Target, a DUF192 domain-containing protein from Chloroflexota (possibly one domain of it): MVRVGSLDFPVETAVKADDRIRGLSGRASLDAGTGMLFIFEKAERLRFWMREMEIPLDMVWISEDCRVVDVSENVPFPDPETSLEDLPRYAPESPAKYVLEINGGEAADLGLGVGDEVEFLNAIAGRFDC
Starting binder, an antibody Fv with a VH and a VL chain: VH: DVQLQESGPSLVKPSQTLSLTCSVTGDSISNDRWSWIRKFPGNRLEYMGYVYNPRSKKYNPSLKSRISITRDTSKNQYYLDLNSVTTEDTATYYCANYRGFYWGQGTLVTVSA VL: DIVLTQSPATLSVTPGNSVSLSCRASQSVLQFFHWYQQKSHESPRLLIKYILRRASGIPSRFRGRGRGTRFRLSINSVETEDFGMYFCQQLFGGSSTFGGGTKLEIK

Co-folded model of the target and the binder:
């Protein structure tokens, strides 16, 4: 469970490099109100893509201080014919240690934005720095 | 301005397939999840399901064996097919986007011998 | 299945007075909860999205609140155009259900 401000999202976690690379690729859908939390060892200017995605996503970039530092809203999924080297890359304005991926448009609908405090709950409580 | 309009028959015989079309204007149907909802006599609403793309659909479990929701992006339309109807399927049928921001006018379908 | 139970089934009010409608979910739906108004011969109209956010064009006399399994819609100083049916909806996890409705009628 990831809490952003007053909002709670059930998540799958991607901690290992292979899981982070795979992410949500090849999924035909992501259940409304759920997401994937990507967990990195240190904060940096991460670069994400929409490789093999079939749905649009919001990328919520979270600092090591457990605050939203950027939101990439309604990121489109690529044309299936786009080569790996031609895929757009997405990055936050500031270094991030975590990324929460949710359905495209949900961040705006819910009023989720930069500066919101982030807390990890339940199965991930106390396992990482949020 | 996104607008939705239902079309199809107003009368269907029992055991037949109910087929409805929703025409969408003002946005591409590729950009959202699109739902069917029905309102029974007595003001009860039932969520029937949605389609996003051919591999991304979700149906009400009570209808799962009878329902199909499909789309045609070239016509900017999506469709409801409900098989083996009975008089209990008599309702006003609405198309709407999943988030409920846009609704059609609704179309009354009566199932009667 | 997440069951939504609305109460009361009917609520009679004199215009100018305030009312509160209830919706209870059989399990938590987090923030994935909407309120709709439906007048006779009209499509449902989204009033409140995600528990507390008014939809575009909705007057400030409509207010939502709640958490998890318990939700309320308040209408301050009811106006004559407010009479009709009110429905709650949950849309958690891509599966959606509606409540049975509350009829708001003139006293």
């Amino acid at each position: 469970m990831v809490r952003v401000g007053s909002l709670d999202f059930p998540v799958e976690t991607a901690v290992k490099a292979d899981d982070r690379i795979r992410g949500l690729s090849g999924r035909a859908s992501l259940d409304a109100g759920t997401g994937m939390l990507f967990i990195f060892e240190k904060a940096e200017r991460l670069r994400f893509w929409m490789r093999e995605m079939e749905i649009p996503l919001d990328m919520v970039w979270i600092s090591e201080d457990c605050r939203v530092v950027d939101v990439s809203e309604n990121v489109p999924f690529p044309d299936p014919e786009t080569s790996l080297e031609d895929l757009p890359r997405y990055a936050p304005e500031s270094p991030a240690k975590y990324v929460l991926e949710i359905n495209g448009g949900e961040a705006a609908d819910l009023g989720l934005g930069v500066g919101d405090e982030v807390e990890f709950l339940n199965a991930i409580a106390g396992r990482f720095d949020c | 301005d996104v607008q939705l309009q239902e079309s199809g028959p107003s009368l269907v015989k029992p055991s037949q397939t109910l087929s409805l079309t929703c025409s969408v204007t003002g946005d591409s149907i590729s950009n959202d999840r699109w739902s069917w909802i029905r309102k029974f006599p007595g003001n009860r609403l039932e969520y029937m399901g949605y389609v996003y793309n051919p591999r991304s659909k979700k149906y009400n479990p009570s209808l799962k064996s009878r329902i199909s929701i499909t789309r045609d992006t070239s016509k900017n339309q999506y469709y409801l097919d409900l098989n083996s109807v009975t008089t209990e399927d008599t309702a006003t049928y609405y198309c709407a986007n999943y988030r409920g921001f846009y609704w059609g006018q609704g179309t009354l379908v009566t199932v009667s011998a | 299945d997440i069951v939504l139970t609305q109460s009361p089934a009917t609520l009679s009010v004199t215009p100018g007075n305030s009312v509160s409608l209830s919706c209870r979910a059989s399990q938590s739906v987090l923030q994935f909860f909407h309120w709709y108004q439906q007048k006779s011969h009209e499509s449902p109209r989204l009033l409140i999205k995600y528990i507390l956010r008014r939809a575009s064009g909705i007057p400030s006399r409509f207010r939502g609140r709640g958490r998890g399994t318990r939700f309320r819609l308040s209408i301050n100083s009811v106006e004559t155009e407010d009479f009709g049916m009110y429905f709650c909806q949950q849309l958690f996890g891509g599966s959606s259900t509606f409540g049975g409705g509350t009829k708001l009628e003139i006293k």

Residues are numbered sequentially along each chain. Every structure and every outcome here is computed by a model that judges the interface, not measured in a laboratory, so whether any design really binds is unknown.

The modelled site centres on a target loop running from G26 to T34. Around it lie the strand residues L7 and D8 with neighbouring P10, the stretch E54, I55 and P56, strand residue N103, and the helix end at D109 and L110. It mixes acidic side chains, small residues and greasy patches.

VH brings charge to much of this surface: R55 pairs with target E54, K58 with D31 and R99 with D109. R33 hydrogen-bonds to N103, while Y52 rests on I55 and P56. VL covers the other side. Its L30, Q31 and F32 line the L7, D8, P10 and G33 region, Y50 and R53 meet D109 and L110, and F92 and G93 sit by P10 and A32.

Each design below makes one edit to the baseline, meaning the best design so far. Try to answer each question before reading on.

## Design 1: VL L91Q

VL L91 sits in CDR-L3, where it makes only marginal contact with target A32. What happens when this greasy, branched side chain becomes a longer, polar amide?

Prediction: computed binding goes down sharply, and the baseline is unchanged. The model offers no trustworthy placement for Q91. So slight a contact cannot explain so large a drop; perhaps the unbranched side chain fits the loop less well than leucine.

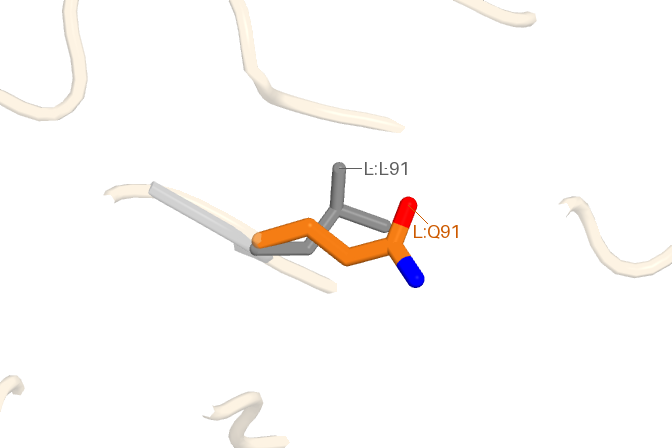
Close-up of VL L91Q, with the old side chain gray and the new one orange; no target residue is close enough to be drawn. Dashes in these pictures mark polar contacts in a single prediction; the text goes by what most predictions agree on, which may be fewer bonds.

## Design 2: VH Y50F

VH Y50, in CDR-H2, has no steady contact with the target. The edit removes one hydroxyl and keeps the aromatic ring. Does that matter?

Prediction: the modelled interface deteriorates badly, so Y50 stays. F50 has no reliable modelled position. The contacts do not explain the loss; the hydroxyl may support the binder's own structure, but nothing here shows it.

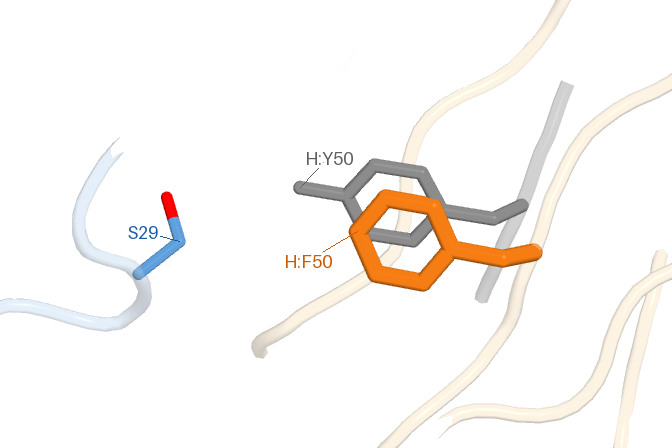
Close-up of VH Y50F, with target S29 drawn.

## Design 3: VH R33A

VH R33, in CDR-H1, hydrogen-bonds to the side chain of target N103. Can alanine, small and nonpolar, stand in for it?

Prediction: computed binding goes down by a large margin, and the baseline keeps R33. The pose around A33 is too uncertain to read. Alanine's side chain cannot hydrogen-bond, so the lost link to N103 is a likely part of the cost.

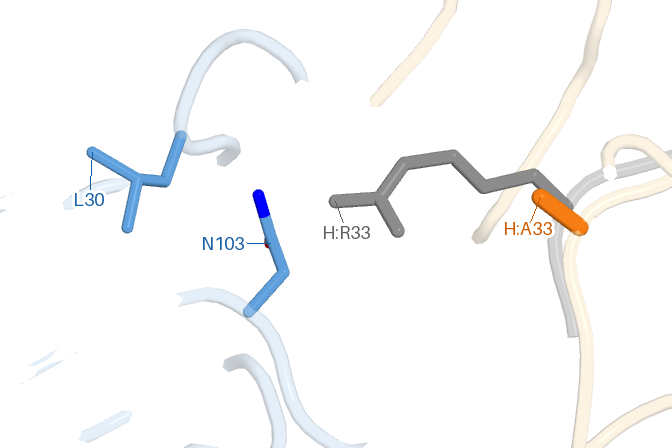
Close-up of VH R33A, with target L30 and N103 drawn.

## Design 4: VL G93K

VL G93, in CDR-L3, joins target A32 through a hydrogen bond between the two backbones. Lysine has a backbone too, but adds a long, charged side chain. Will the loop accept it?

Prediction: a steep fall in computed binding, with G93 retained. No dependable contacts can be assigned to K93. The likely problem is bulk, since glycine leaves space that lysine must fill.

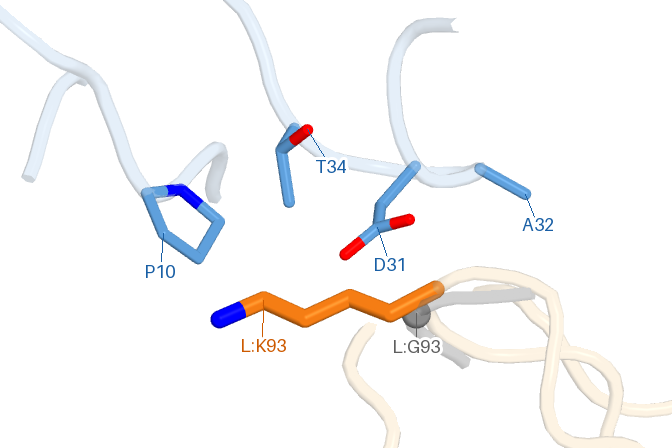
Close-up of VL G93K, the variant laid onto the earlier design's pose, with target P10, D31, A32 and T34 drawn.

## Design 5: VH R55E

VH R55, in CDR-H2, does three jobs: it forms a salt bridge with target E54, hydrogen-bonds to the backbone of G26 and rests against A28. What if its charge is reversed?

Prediction: the modelled interface deteriorates plainly, though not drastically, and the baseline holds. The model is unsure where E55 goes. The likely reason is charge: a positive partner for E54 is gone, and a negative one would tend to repel it.

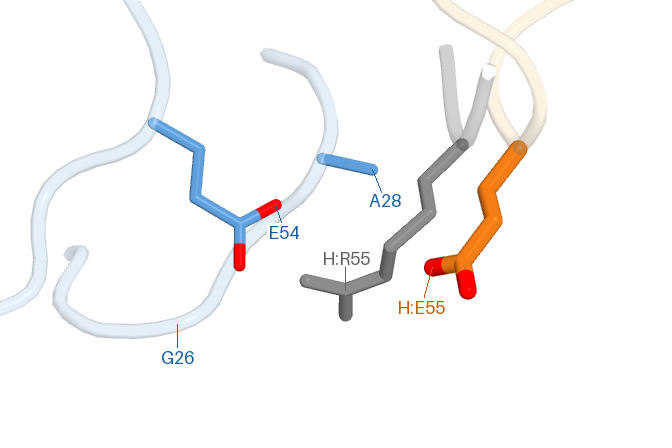
Close-up of VH R55E, with target G26, A28 and E54 drawn.

## Design 6: VH R55G

The same VH R55, with the same contacts to target E54, G26 and A28, is now cut back to glycine. Is having no side chain easier to bear than having the opposite charge?

Prediction: computed binding goes down heavily, further than with glutamate, and R55 remains. G55 has no well-defined modelled pose. Losing the positive charge facing E54 fits both results, but the contacts do not show why glycine fares worse.

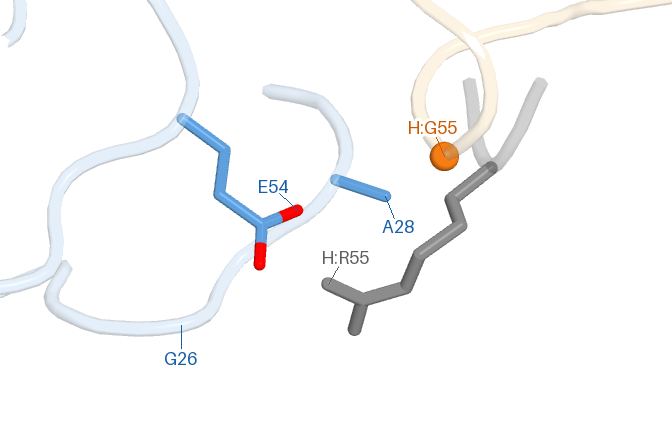
Close-up of VH R55G, with target G26, A28 and E54 drawn.

## Design 7: VH Y52K

VH Y52, in CDR-H2, lays its aromatic side chain against target I55 and P56. Lysine is also long, but flexible and charged. Can it cover the same patch?

Prediction: the modelled interface deteriorates greatly, leaving the baseline as it was. K52 cannot be placed with confidence. A charged group is probably a poor replacement for an aromatic ring beside isoleucine and proline.

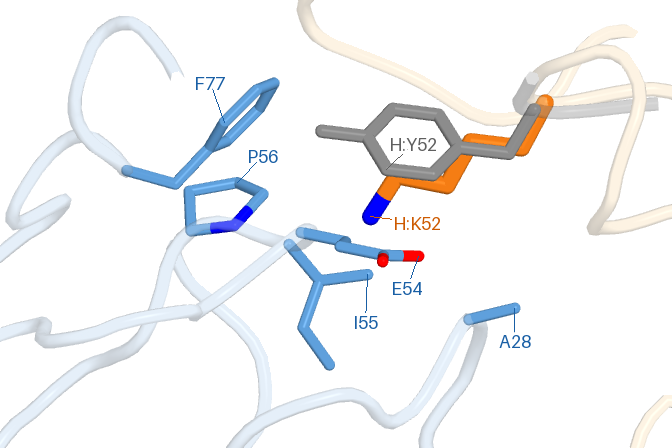
Close-up of VH Y52K, with target A28, E54, I55, P56 and F77 drawn.

## Design 8: VH K58E

VH K58, in CDR-H2, forms a salt bridge with target D31. Glutamate swaps the positive charge for a negative one. How much depends on that sign?

Prediction: a great deal, it seems, for computed binding goes down strongly and K58 stays. The model gives no firm position for E58. Two negative charges repel, so attraction to D31 has likely been turned into a penalty.

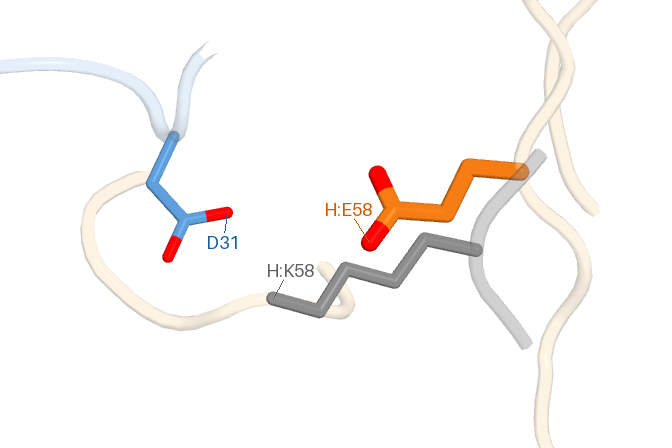
Close-up of VH K58E, with target D31 drawn.

## Design 9: VL Q31L

VL Q31, in CDR-L1, rests on target L7 while its side chain hydrogen-bonds to the backbone of D8. Leucine is of similar size but wholly greasy. Would a better match for L7 make up for the lost polarity?

Prediction: no. The modelled interface deteriorates severely, and Q31 is kept. L31 finds no settled pose. Leucine's side chain cannot hydrogen-bond, so the missing link to D8 is a likely contributor.

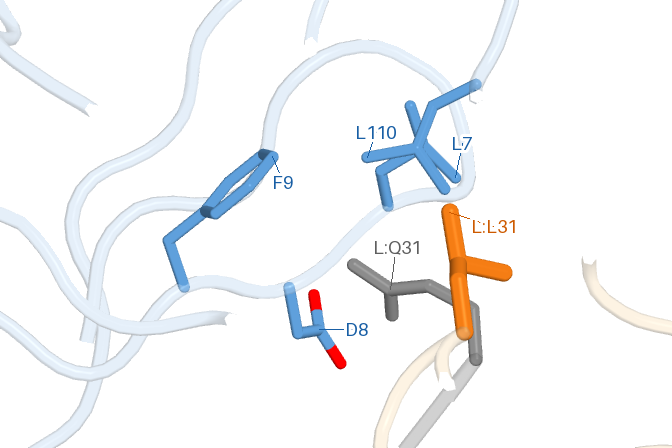
Close-up of VL Q31L, the variant laid onto the earlier design's pose, with target L7, D8, F9 and L110 drawn.

## Design 10: VH S56N

VH S56, in CDR-H2, makes a small contact with target A28. Asparagine is larger and carries an amide. Is there room for it, and a use?

Prediction: computed binding goes up, and the baseline now carries VH S56N. N56 hydrogen-bonds to the backbone of A28 and rests on both A28 and S29. Elsewhere, VL F32 reaches L110, VL Y50 hydrogen-bonds to D109 and VL F92 touches G33, while VH Y52 loses I55. The extra reach and polarity of asparagine probably help.

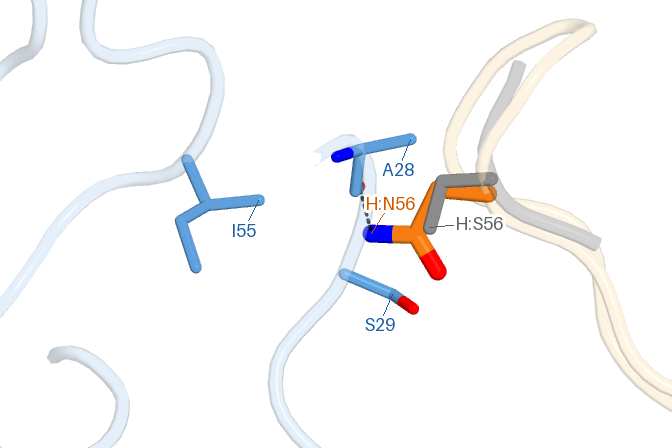
Close-up of VH S56N, with target A28, S29 and I55 drawn.

## Design 11: VL L91M

Back in CDR-L3, VL L91 still only grazes target A32. Methionine remains nonpolar but is longer and unbranched. Does keeping the greasy character suffice?

Prediction: the modelled interface deteriorates by a wide margin, so L91 stays. M91 grazes A32 just as leucine did. The losses lie elsewhere: VH F101 leaves D109, VL F32 leaves L110 and VL Y50 loses its hydrogen bond to D109. Leucine's compact, branched shape may suit the loop, though its own contact does not reveal why.

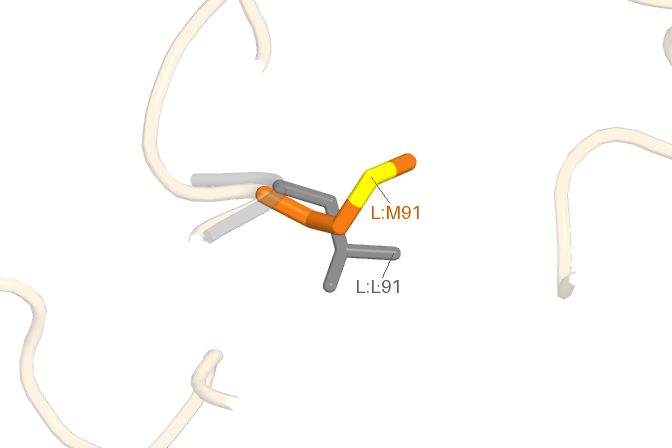
Close-up of VL L91M; no target residue is close enough to be drawn.

## Design 12: VL G94H

VL G94, also in CDR-L3, is close to target A32 but hardly meets it. Histidine would add a ring. Could that ring find something to hold?

Prediction: computed binding goes down clearly, and the baseline keeps G94. H94 gains no steady target contact. Meanwhile VL F92 loses G33 and T34, and the backbone hydrogen bond between VL G93 and A32 disappears. The added bulk has likely disturbed the loop.

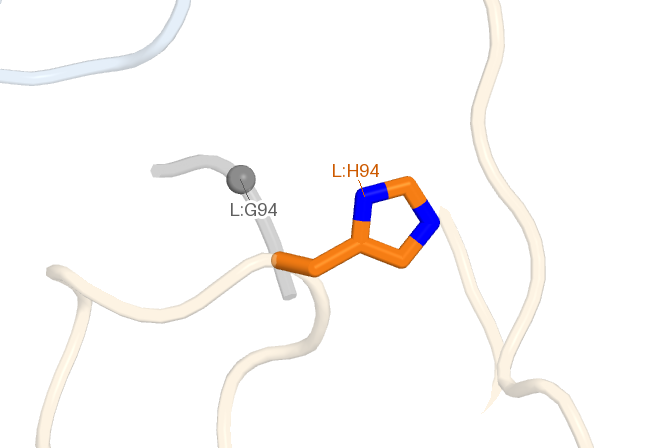
Close-up of VL G94H, the old binder laid onto the new pose; no target residue is close enough to be drawn.

## Design 13: VL Q31K

In the current baseline, VL Q31 rests on target L7 and L110 and hydrogen-bonds to the backbone of D8. Lysine is polar too, but positively charged. Is polarity of any kind enough?

Prediction: the modelled interface deteriorates sharply, and glutamine remains. K31 has no pose worth interpreting. Lysine could still hydrogen-bond in principle, so the likelier trouble is a charge placed beside two leucines.

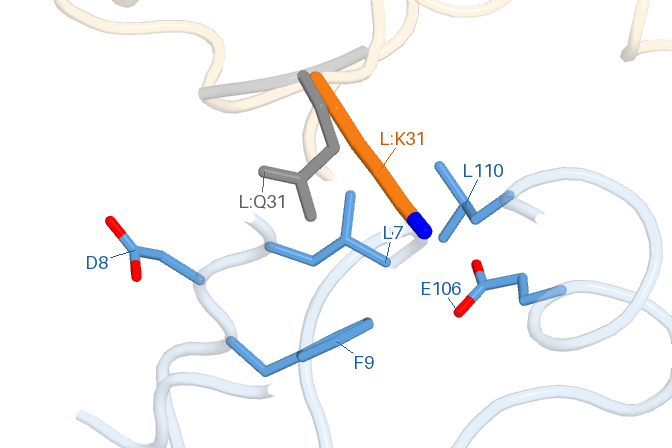
Close-up of VL Q31K, the variant laid onto the earlier design's pose, with target L7, D8, F9, E106 and L110 drawn.

## Design 14: VL F32V

VL F32, in CDR-L1, rests on target G33 and L110. Valine is nonpolar as well, but much smaller. Can a short side chain do this job?

Prediction: computed binding goes down markedly, and F32 stays for now. V32 is not confidently placed. Valine is probably too small to cover what phenylalanine covers.

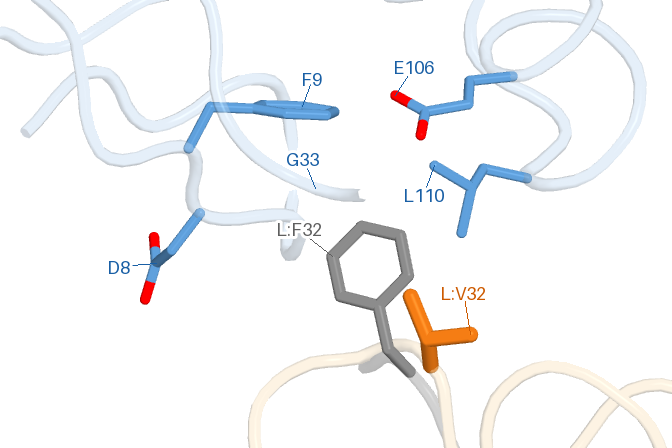
Close-up of VL F32V, the variant laid onto the earlier design's pose, with target D8, F9, G33, E106 and L110 drawn.

## Design 15: VL F32M

The same VL F32, touching target G33 and L110, now becomes methionine: nonpolar, long and flexible, but without a ring. Is aromaticity essential here?

Prediction: apparently not, as the modelled interface improves and VL F32M joins the baseline. M32 rests on A32 and G33, giving up L110, and VL Y50 loses its hydrogen bond to D109. Length and flexibility may suit the small residues of this loop, but the contacts alone do not fully account for the gain.

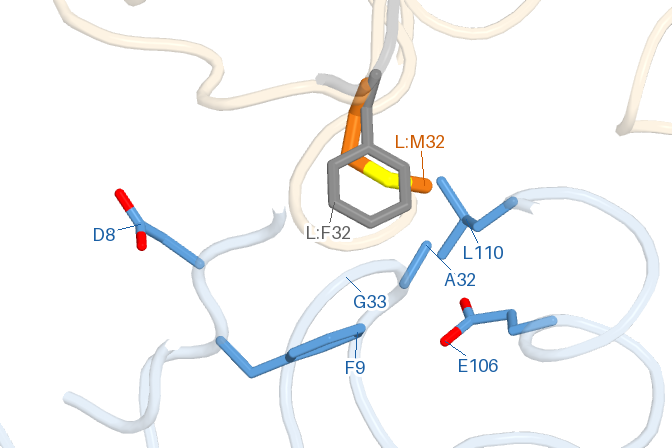
Close-up of VL F32M, with target D8, F9, A32, G33, E106 and L110 drawn.

## Design 16: VL F92T

VL F92, in CDR-L3, rests on target P10 and T34. Threonine is smaller and partly polar. What becomes of the surroundings if the ring goes?

Prediction: computed binding goes down very substantially, and F92 is retained. T92 has no steady target contact. VL L30 also loses D8, VL Q31 loses L110, and VL G93 loses its backbone hydrogen bond with A32. Threonine is likely too small to fill the place of the ring.

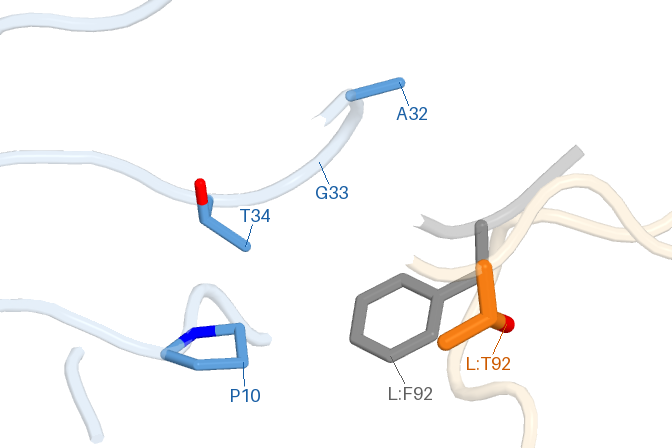
Close-up of VL F92T, with target P10, A32, G33 and T34 drawn.

## Design 17: VL L30F

VL L30, in CDR-L1, rests on target D8 and P10. Phenylalanine offers a larger, aromatic surface. Does this edge of the site have space for it?

Prediction: the modelled interface improves, and the baseline takes up VL L30F. F30 keeps D8 and P10 and adds M1, while VL Y50 regains its hydrogen bond to D109. The broader nonpolar surface is a likely reason.

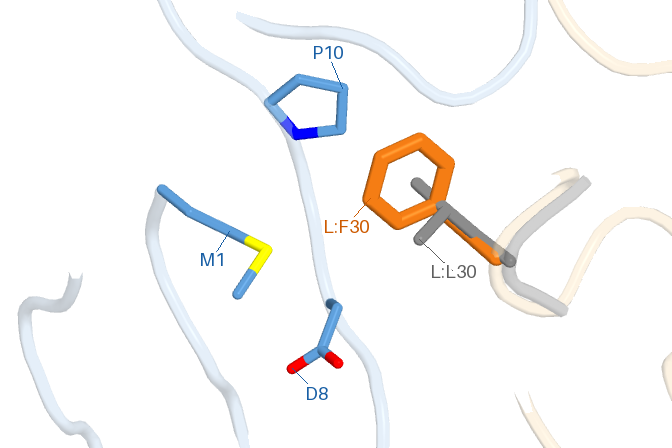
Close-up of VL L30F, with target M1, D8 and P10 drawn.

## The best design

The overall best is the last baseline, carrying VH S56N and VL L30F/F32M. Its computed binding is far above that of the start.

Final binder, VH and VL: VH: DVQLQESGPSLVKPSQTLSLTCSVTGDSISNDRWSWIRKFPGNRLEYMGYVYNPRNKKYNPSLKSRISITRDTSKNQYYLDLNSVTTEDTATYYCANYRGFYWGQGTLVTVSA VL: DIVLTQSPATLSVTPGNSVSLSCRASQSVFQMFHWYQQKSHESPRLLIKYILRRASGIPSRFRGRGRGTRFRLSINSVETEDFGMYFCQQLFGGSSTFGGGTKLEIK

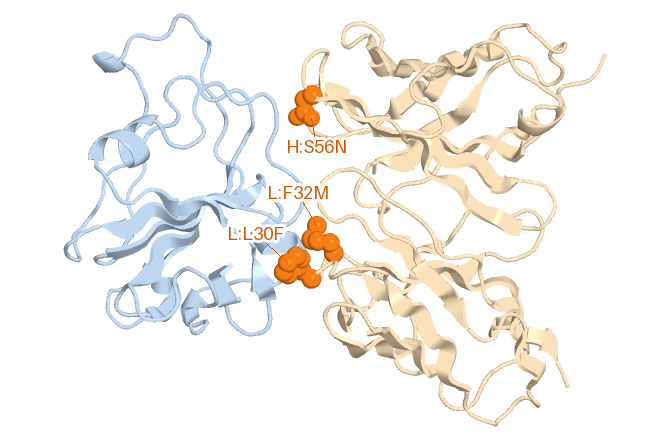
The whole final complex, with the target pale blue, the binder pale orange and the side chains that differ from the start shown as orange spheres.

## What this target wants from a binder

The predictions favor positive charge opposite the target's acids. VH R55 facing E54 and VH K58 facing D31 should stay positive: reversing either is costly, and so is trimming R55 to glycine. VH R99 and VL R53 meet D109 in the final model, but neither was tested. VH R33 is best kept for its polar reach to N103.

Near A28 and S29, VH 56 favors asparagine over serine. VL 31 appears to need a neutral side chain that can hydrogen-bond, since both leucine and lysine fail in the model.

Nonpolar size matters along VL. Position 30 favors phenylalanine beside M1, D8 and P10; position 32 favors methionine over phenylalanine, and both over valine; position 92 favors phenylalanine over threonine. VH Y52 should not become lysine, although the final model no longer shows it firmly on I55 and P56, so its role is less certain.

Avoid bulk at VL G93 and G94, judging by the one replacement tried at each. Leave VL L91 and VH Y50 alone as well: their edits are predicted to be very costly despite little or no target contact, a reminder that a residue can matter without visibly touching the target.